Side-chain replacements in a minibinder against a DUF1330 protein

The target was a DUF1330 domain-containing protein from Pseudomonadota: MKGYLVLDFSITDFNVFKEYIEKIPQFIHQHGGKYIVQGVVPETMEGDWSPERLVILEFPSPEKAKAFLKDPDAQPLFAIRHDSTKSQLILLKDATRALQYYRDQPVT

The starting design was an 86-residue minibinder: MKEEVQELISFLEEKLEDAKNAENPDKEVISAFENMIDLAEELRDGQDEKYPSVIFLGRQLVDFLNKKGMHDTADKVRELLEKLMQ

Modelled complex:
């Protein structure tokens, strides 16, 4: 069952943020993660929710996503992101459970 | 792709020179152009794994330039990034 990290962020210091962008992909990859959505401006289709930019990361499991966030070698980079952005981060843990129920339906 | 990356680099180098020659140079703007050029040069020089980072940092540069009131420069960077993504 996949885990998804969703980051909503706005940059407050571009030159500090650069180091995060350059170095964080290796840690994402080390925990089996990948970018699904990489720092794009969403279009609001309904309501007044208007995030500035979104990143969506997919991990093989919620536990892998949490291990990425707790990786001691990545903590300096997370500190750089915290110092150079206003950001909010959530984890989606049960995103695909219903889909896996239907996966093995026979074809007649 | 080398050609599109070089077009981005050449534009950024032009704007870097303009920023350095301004009467009150903005060191933050100068650093932003230097940082973006450095990363784009790595991609041009064969480090293909840098492509996602170039696009990501490039999009952030567009936002930064707009916040600095450099809207025409930001629009051109966005256009060049779109060419690079084709």
């Amino acid at each position: 069952m996949k885990g998804y990290l969703v980051l909503d962020f706005s940059i407050t210091d571009f030159n500090v943020f650069k180091e995060y962008i350059e170095k964080i992909p290796q840690f994402i990859h080390q925990h089996g993660g990948k970018y699904i959505v990489q720092g794009v401006v969403p279009e609001t289709m309904e309501g007044d929710w208007s995030p500035e930019r979104l990143v969506i990361l997919e991990f093989p499991s919620p536990e892998k996503a949490k291990a990425f966030l707790k990786d001691p070698d990545a903590q300096p980079l997370f500190a750089i992101r915290h110092d150079s952005t206003k950001s909010q981060l959530i984890l989606l843990k049960d995103a695909t459970r219903a889909l896996q129920y239907y996966r093995d339906q026979p074809v007649t | 792709m080398k050609e599109e990356v070089q077009e981005l680099i050449s534009f950024l180098e032009e704007k870097l020179e303009d920023a350095k020659n301004a009467e009150n140079p903005d060191k933050e703007v100068i650093s932003a152009f230097e940082n973006m050029i450095d990363l784009a040069e790595e991609l041009r020089d064969g480090q293909d794994e840098k492509y996602p980072s170039v696009i990501f940092l490039g999009r952030q540069l567009v936002d930064f330039l707009n916040k600095k009131g450099m809207h025409d420069t930001a629009d051109k960077v966005r256009e060049l990034l779109e060419k690079l993504m084709q």

The binder's second and third helices lay against a helical stretch of the target and its neighboring strands. There the target offered hydrophobic F9, I11, F14 and I21, along with polar N15 and Q38 and charged K18, E22 and R53. Every structure and binding effect here came from computational prediction, and none was measured.

1. The first step changed L to V at binder position 57, where leucine in the third helix rested against target F14 and K18. The variant scored below the start and was dropped. It had no reliable modelled placement, perhaps because valine was too short to fill leucine's space.

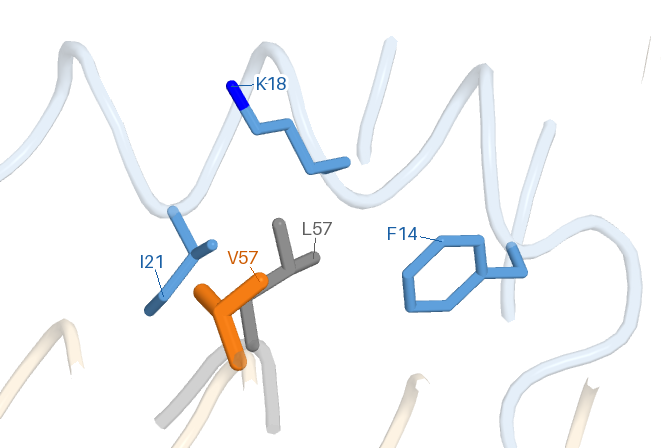
L to V at position 57, with the old side chain gray, the new one orange, and target F14, K18 and I21 blue. Each close-up shows one of several predicted models, with close polar atoms joined by dashes; the text follows the consensus of the predictions, so the two can differ.

2. Three replacements came together: E to A at position 28, L to H at 39, and L to I at 57. E28 had hydrogen-bonded to target N15, L39 had touched E22, and L57 had met F14 and K18. The set was predicted to be harmful and was discarded. Its placement was uncertain, and no single replacement could be blamed.

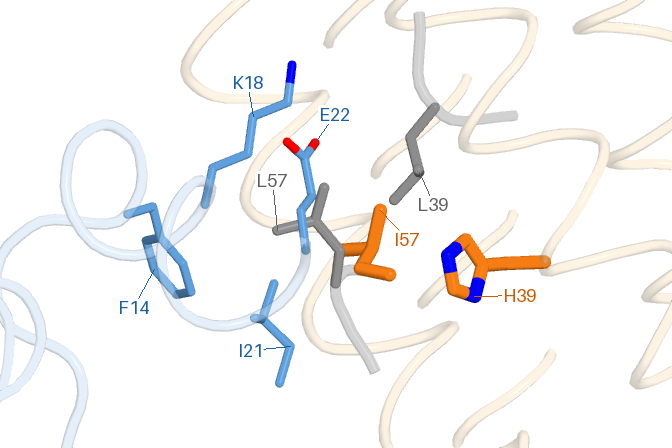
L to I at position 57 and L to H at 39, with target F14, K18, I21 and E22.

3. Next came A to L at position 32, where alanine in the second helix touched target F14 and shared a backbone hydrogen bond with N15. Computed binding went down, so the start remained the current lead. Crowding was plausible, but there was no dependable structure to show it.

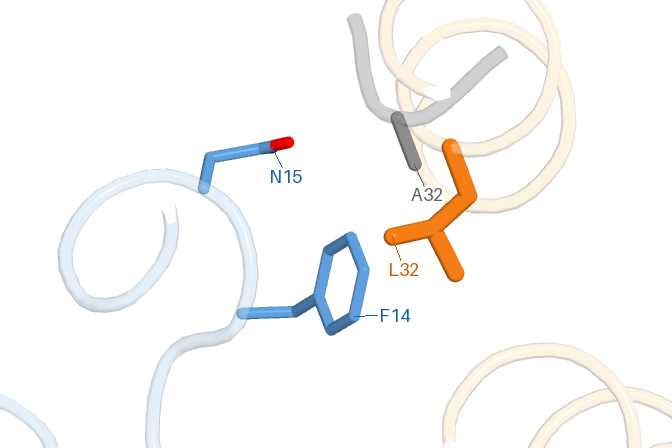
A to L at position 32, beside target F14 and N15.

4. This step changed F to I at position 56, whose ring contacted target F9, I21, Q38 and G39. The variant scored far above the start and became the current lead. Isoleucine met target F17, I21, Y35 and Q38, while binder P52 gained contact with Y35 and Q38, and binder K50 hydrogen-bonded to the backbone of E22. The smaller hydrophobic side chain probably let the third helix settle more snugly.

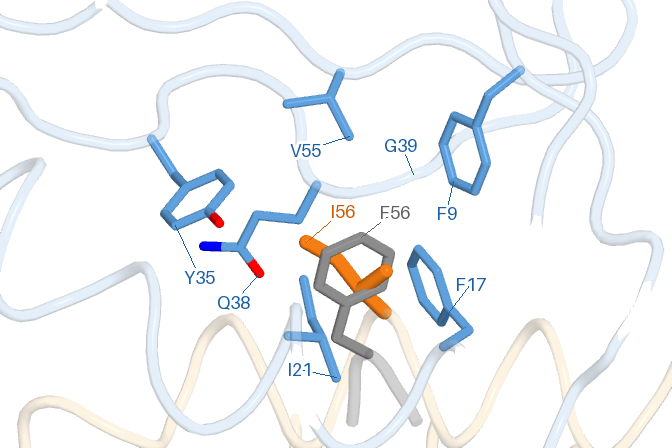
F to I at position 56, among target F9, F17, I21, Y35, Q38, G39 and V55.

5. Y to F at position 51 removed a hydroxyl from a residue that only grazed target Q38. It was predicted to be harmless but brought no gain, so tyrosine stayed. Phenylalanine grazed Q38 too, suggesting that the hydroxyl mattered little.

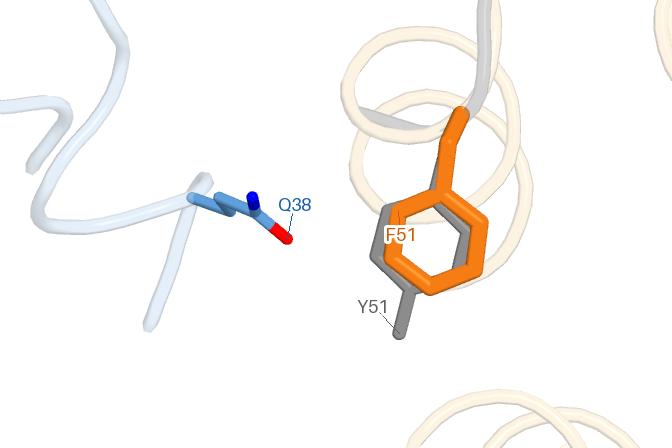
Y to F at position 51, near target Q38.

6. This step combined I to A at position 55, R to E at 59, and K to A at 67. I55 and K67 had brushed target Q38 and I11, respectively, while R59 hydrogen-bonded to the backbone of Q38, near positive R53. Computed binding fell sharply, and the current lead stood. E59 formed a salt bridge with target R53, but the backbone bond vanished, as did binder Q60's contact with R53. Those losses may have outweighed the bridge, though the alanines could also have contributed.

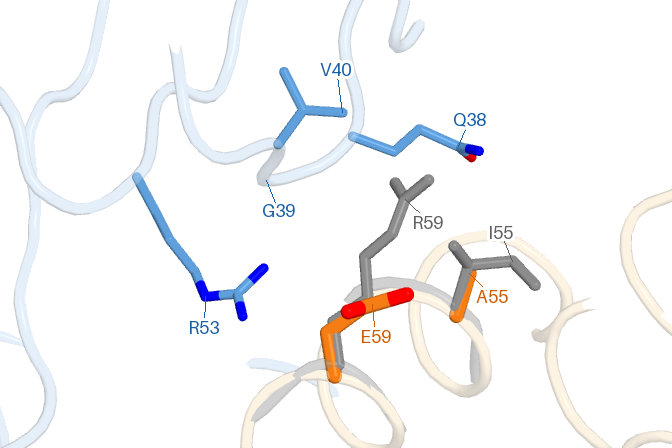
R to E at position 59 and I to A at 55, with target Q38, G39, V40 and R53.

7. P to W at position 52 enlarged a residue lying against target Y35 and Q38. This was predicted to destabilize the complex, and proline stayed. Tryptophan kept both partners, but binder Q60 traded target R53 for F17, hinting that the bulky ring had shifted the helix.

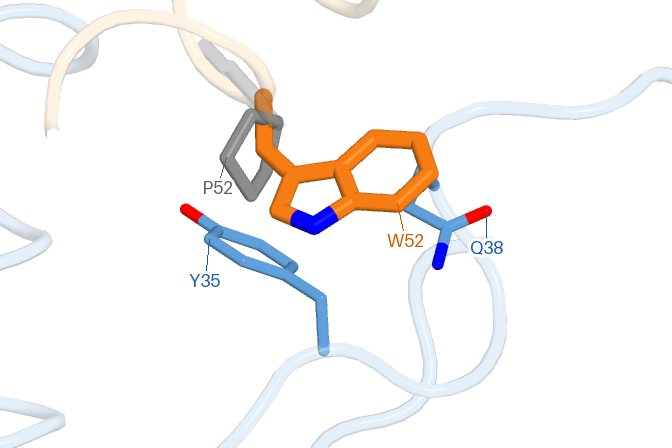
P to W at position 52, beside target Y35 and Q38.

8. I to G at position 56 removed the side chain touching target F17, I21, Y35 and Q38. The variant scored far below the current lead and was set aside. Glycine only skimmed I21 and Q38, and binder K50 and S53 also lost contacts. It probably left a hydrophobic hollow empty and may have loosened the helix.

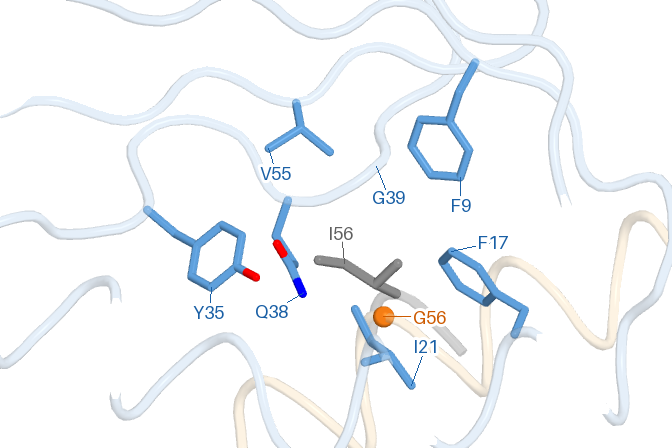
I to G at position 56, among target F9, F17, I21, Y35, Q38, G39 and V55.

9. A to H at position 32 altered the alanine beside target F14 and N15. It was predicted to be very damaging and was not kept. Histidine still touched F14, but the backbone hydrogen bonds linking binder positions 28 and 32 to N15 disappeared. A large side chain seemed to prevent close approach here.

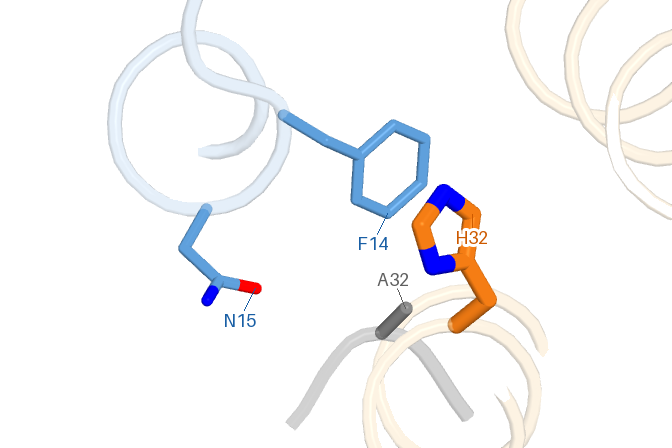
A to H at position 32, with target F14 and N15.

10. S to E at position 31 lengthened a residue in light contact with target N15. Computed binding was essentially unchanged, so serine stayed. Glutamate lay more fully against N15, apparently to little benefit.

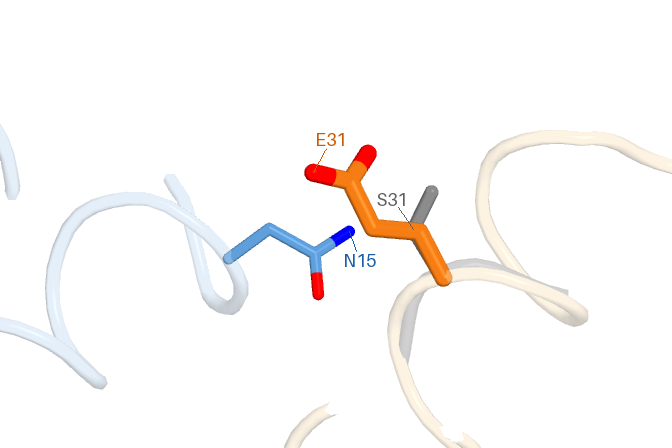
S to E at position 31, near target N15.

11. Then came N to L at position 35, where asparagine hydrogen-bonded to target N15 and leaned on K18. The replacement was predicted to be very harmful and was discarded. Leucine touched F14, N15 and K18, but N15 lost its hydrogen bonds with binder positions 28, 32 and 35. Extra hydrophobic contact apparently could not substitute for that polar network.

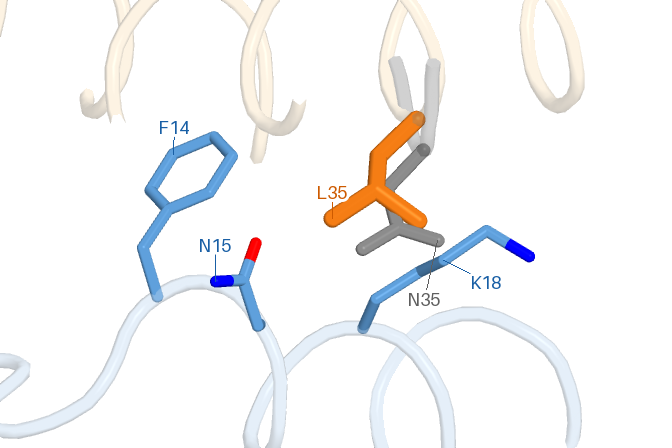
N to L at position 35, with target F14, N15 and K18.

12. This step joined A to L at position 32, Y to H at 51, and R to S at 59. A32 had met target F14 and N15, Y51 had grazed Q38, and R59 had bonded to Q38's backbone. The combination scored far below the current lead and was dropped. No trustworthy placement emerged to explain this, although L32 had already been unfavorable alone.

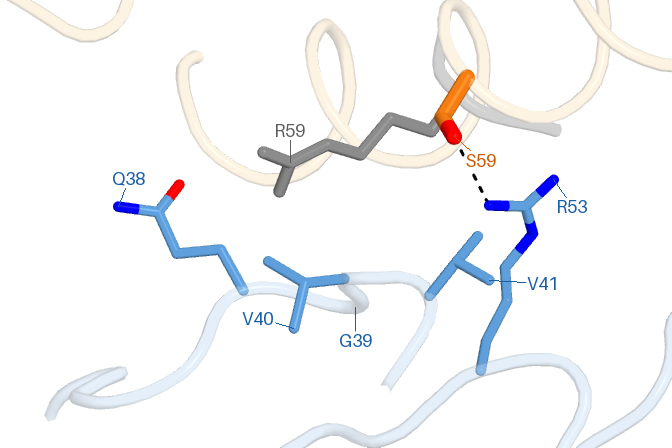
R to S at position 59, with target Q38, G39, V40, V41 and R53.

13. E to L at position 49 changed a third-helix residue that scarcely reached target P25. Computed binding went up, making this the current lead. Leucine rested on target H29, and binder D38 gained contact with K18. A nonpolar side chain against the histidine ring probably extended the buried surface.

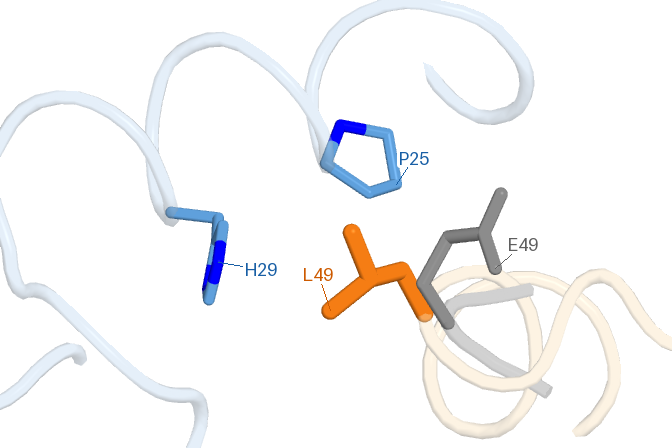
E to L at position 49, near target P25 and H29.

14. Next were D to E at position 18, N to G at 35, and L to E at 49. D18 had no lasting target contact, N35 engaged target N15 and K18, and L49 touched H29. The set was predicted to destabilize the complex greatly and was rejected. E18 still lacked a partner, G35 and E49 made only glancing contacts, and binder D38 lost its salt bridge to target K18. Positions 35 and 49 were the likely causes, in unknown proportions.

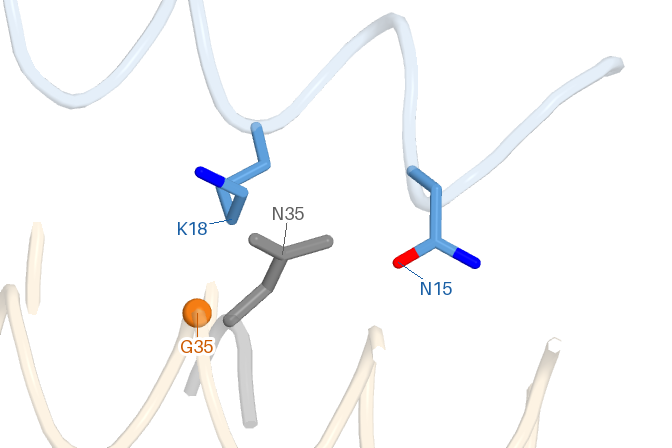
N to G at position 35, beside target N15 and K18.

15. This step combined E to K at position 42, K to L at 50, and Q to E at 60. E42 had sat near the like charge of target E22, K50 had touched E22 and bonded to its backbone, and Q60 had met I11, F14 and R53. The set was predicted to be advantageous, and all three entered the current lead. K42 formed a salt bridge with E22, despite nearby target K18, and E60 formed one with R53 while keeping glutamine's contacts. L50 still touched E22, without the hydrogen bond. Better charge matching plausibly helped, but no replacement was tested alone.

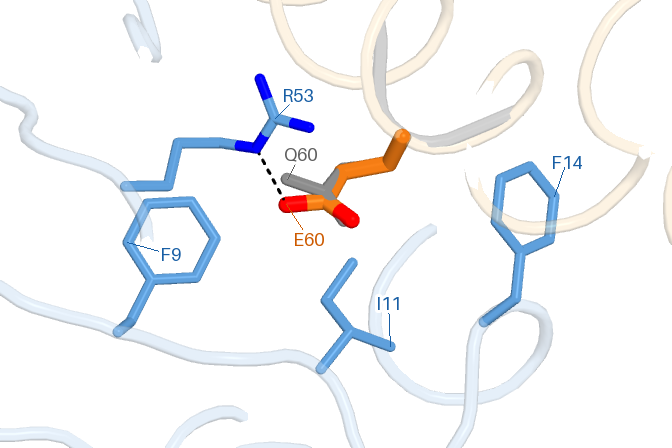
Q to E at position 60, with target F9, I11, F14 and R53.

16. A to V at position 32 came with R to K at 59 and E to G at 60. A32 had contacted target F14 and N15, R59 the backbone of Q38, and E60 the group of I11, F14 and R53. The trio was predicted to be tolerated, without displacing the current lead. V32 kept F14, K59 bonded to the backbones of Q38 and G39, and binder M36 reached F14. These contacts may have offset the loss of E60's salt bridge and the backbone bonds with N15.

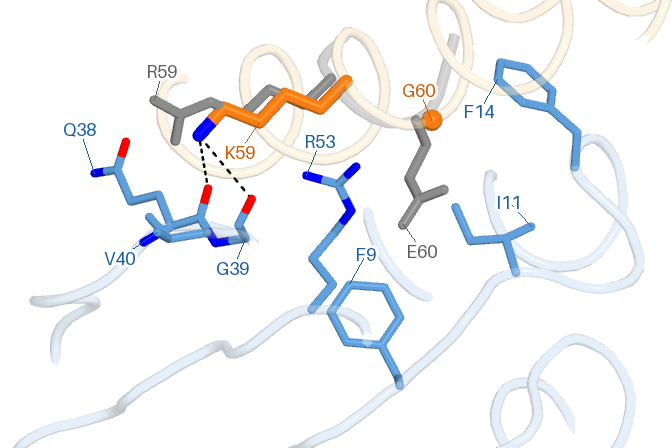
R to K at position 59 and E to G at 60, with target F9, I11, F14, Q38, G39, V40 and R53.

17. E to Y at position 28 changed a residue sharing a backbone hydrogen bond with target N15. The variant scored about level with the current lead and was not adopted. Tyrosine merely brushed N15, suggesting that this bond alone was dispensable.

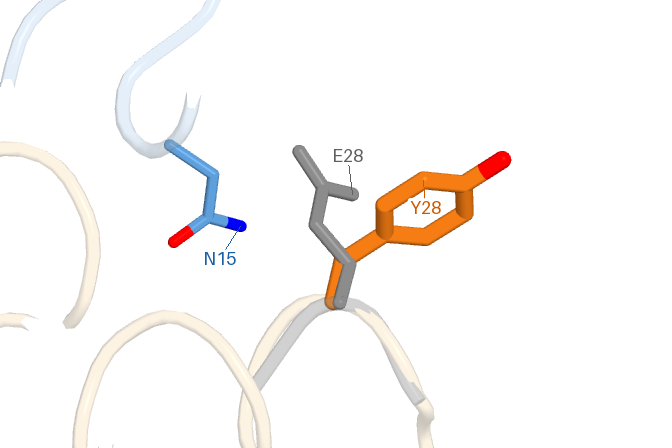
E to Y at position 28, near target N15.

The best design came from step 15, carried I56, L49, K42, L50 and E60, and scored far above the start: MKEEVQELISFLEEKLEDAKNAENPDKEVISAFENMIDLAEKLRDGQDLLYPSVIILGRELVDFLNKKGMHDTADKVRELLEKLMQ

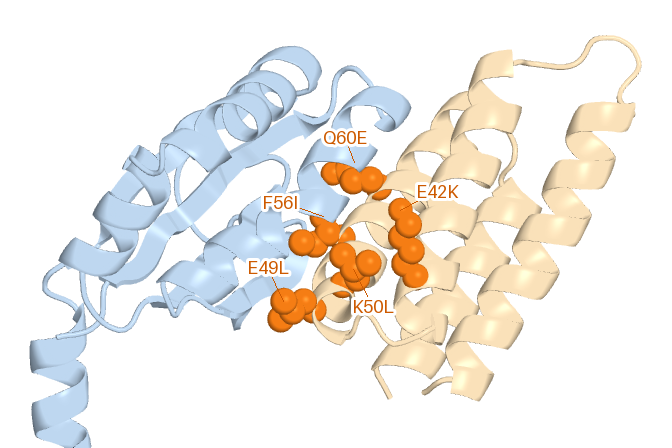
The final complex, with the target pale blue, the binder pale orange, and side chains differing from the start as orange spheres.

The predictions favored a hydrophobic center of carefully matched size. Binder position 56 preferred isoleucine to phenylalanine or glycine against target F17, I21 and Y35. Leucine at 57 covered F14 and K18, with binder L61 and F64 also on F14. Proline at 52 and leucine at 49 suited target Y35 and H29, respectively.

Around that center, they favored a small residue at binder position 32, asparagine at 35 for target N15, and probably a long hydrogen-bond donor at 59 for the backbone of Q38. The best design also paired binder D38 with target K18, K42 with E22, and E60 and D63 with R53, though a new salt bridge did not guarantee a gain. The predictions argued against bulk at 32 or 52, shortening 57, emptying 56, and giving up the polar side chain at 35.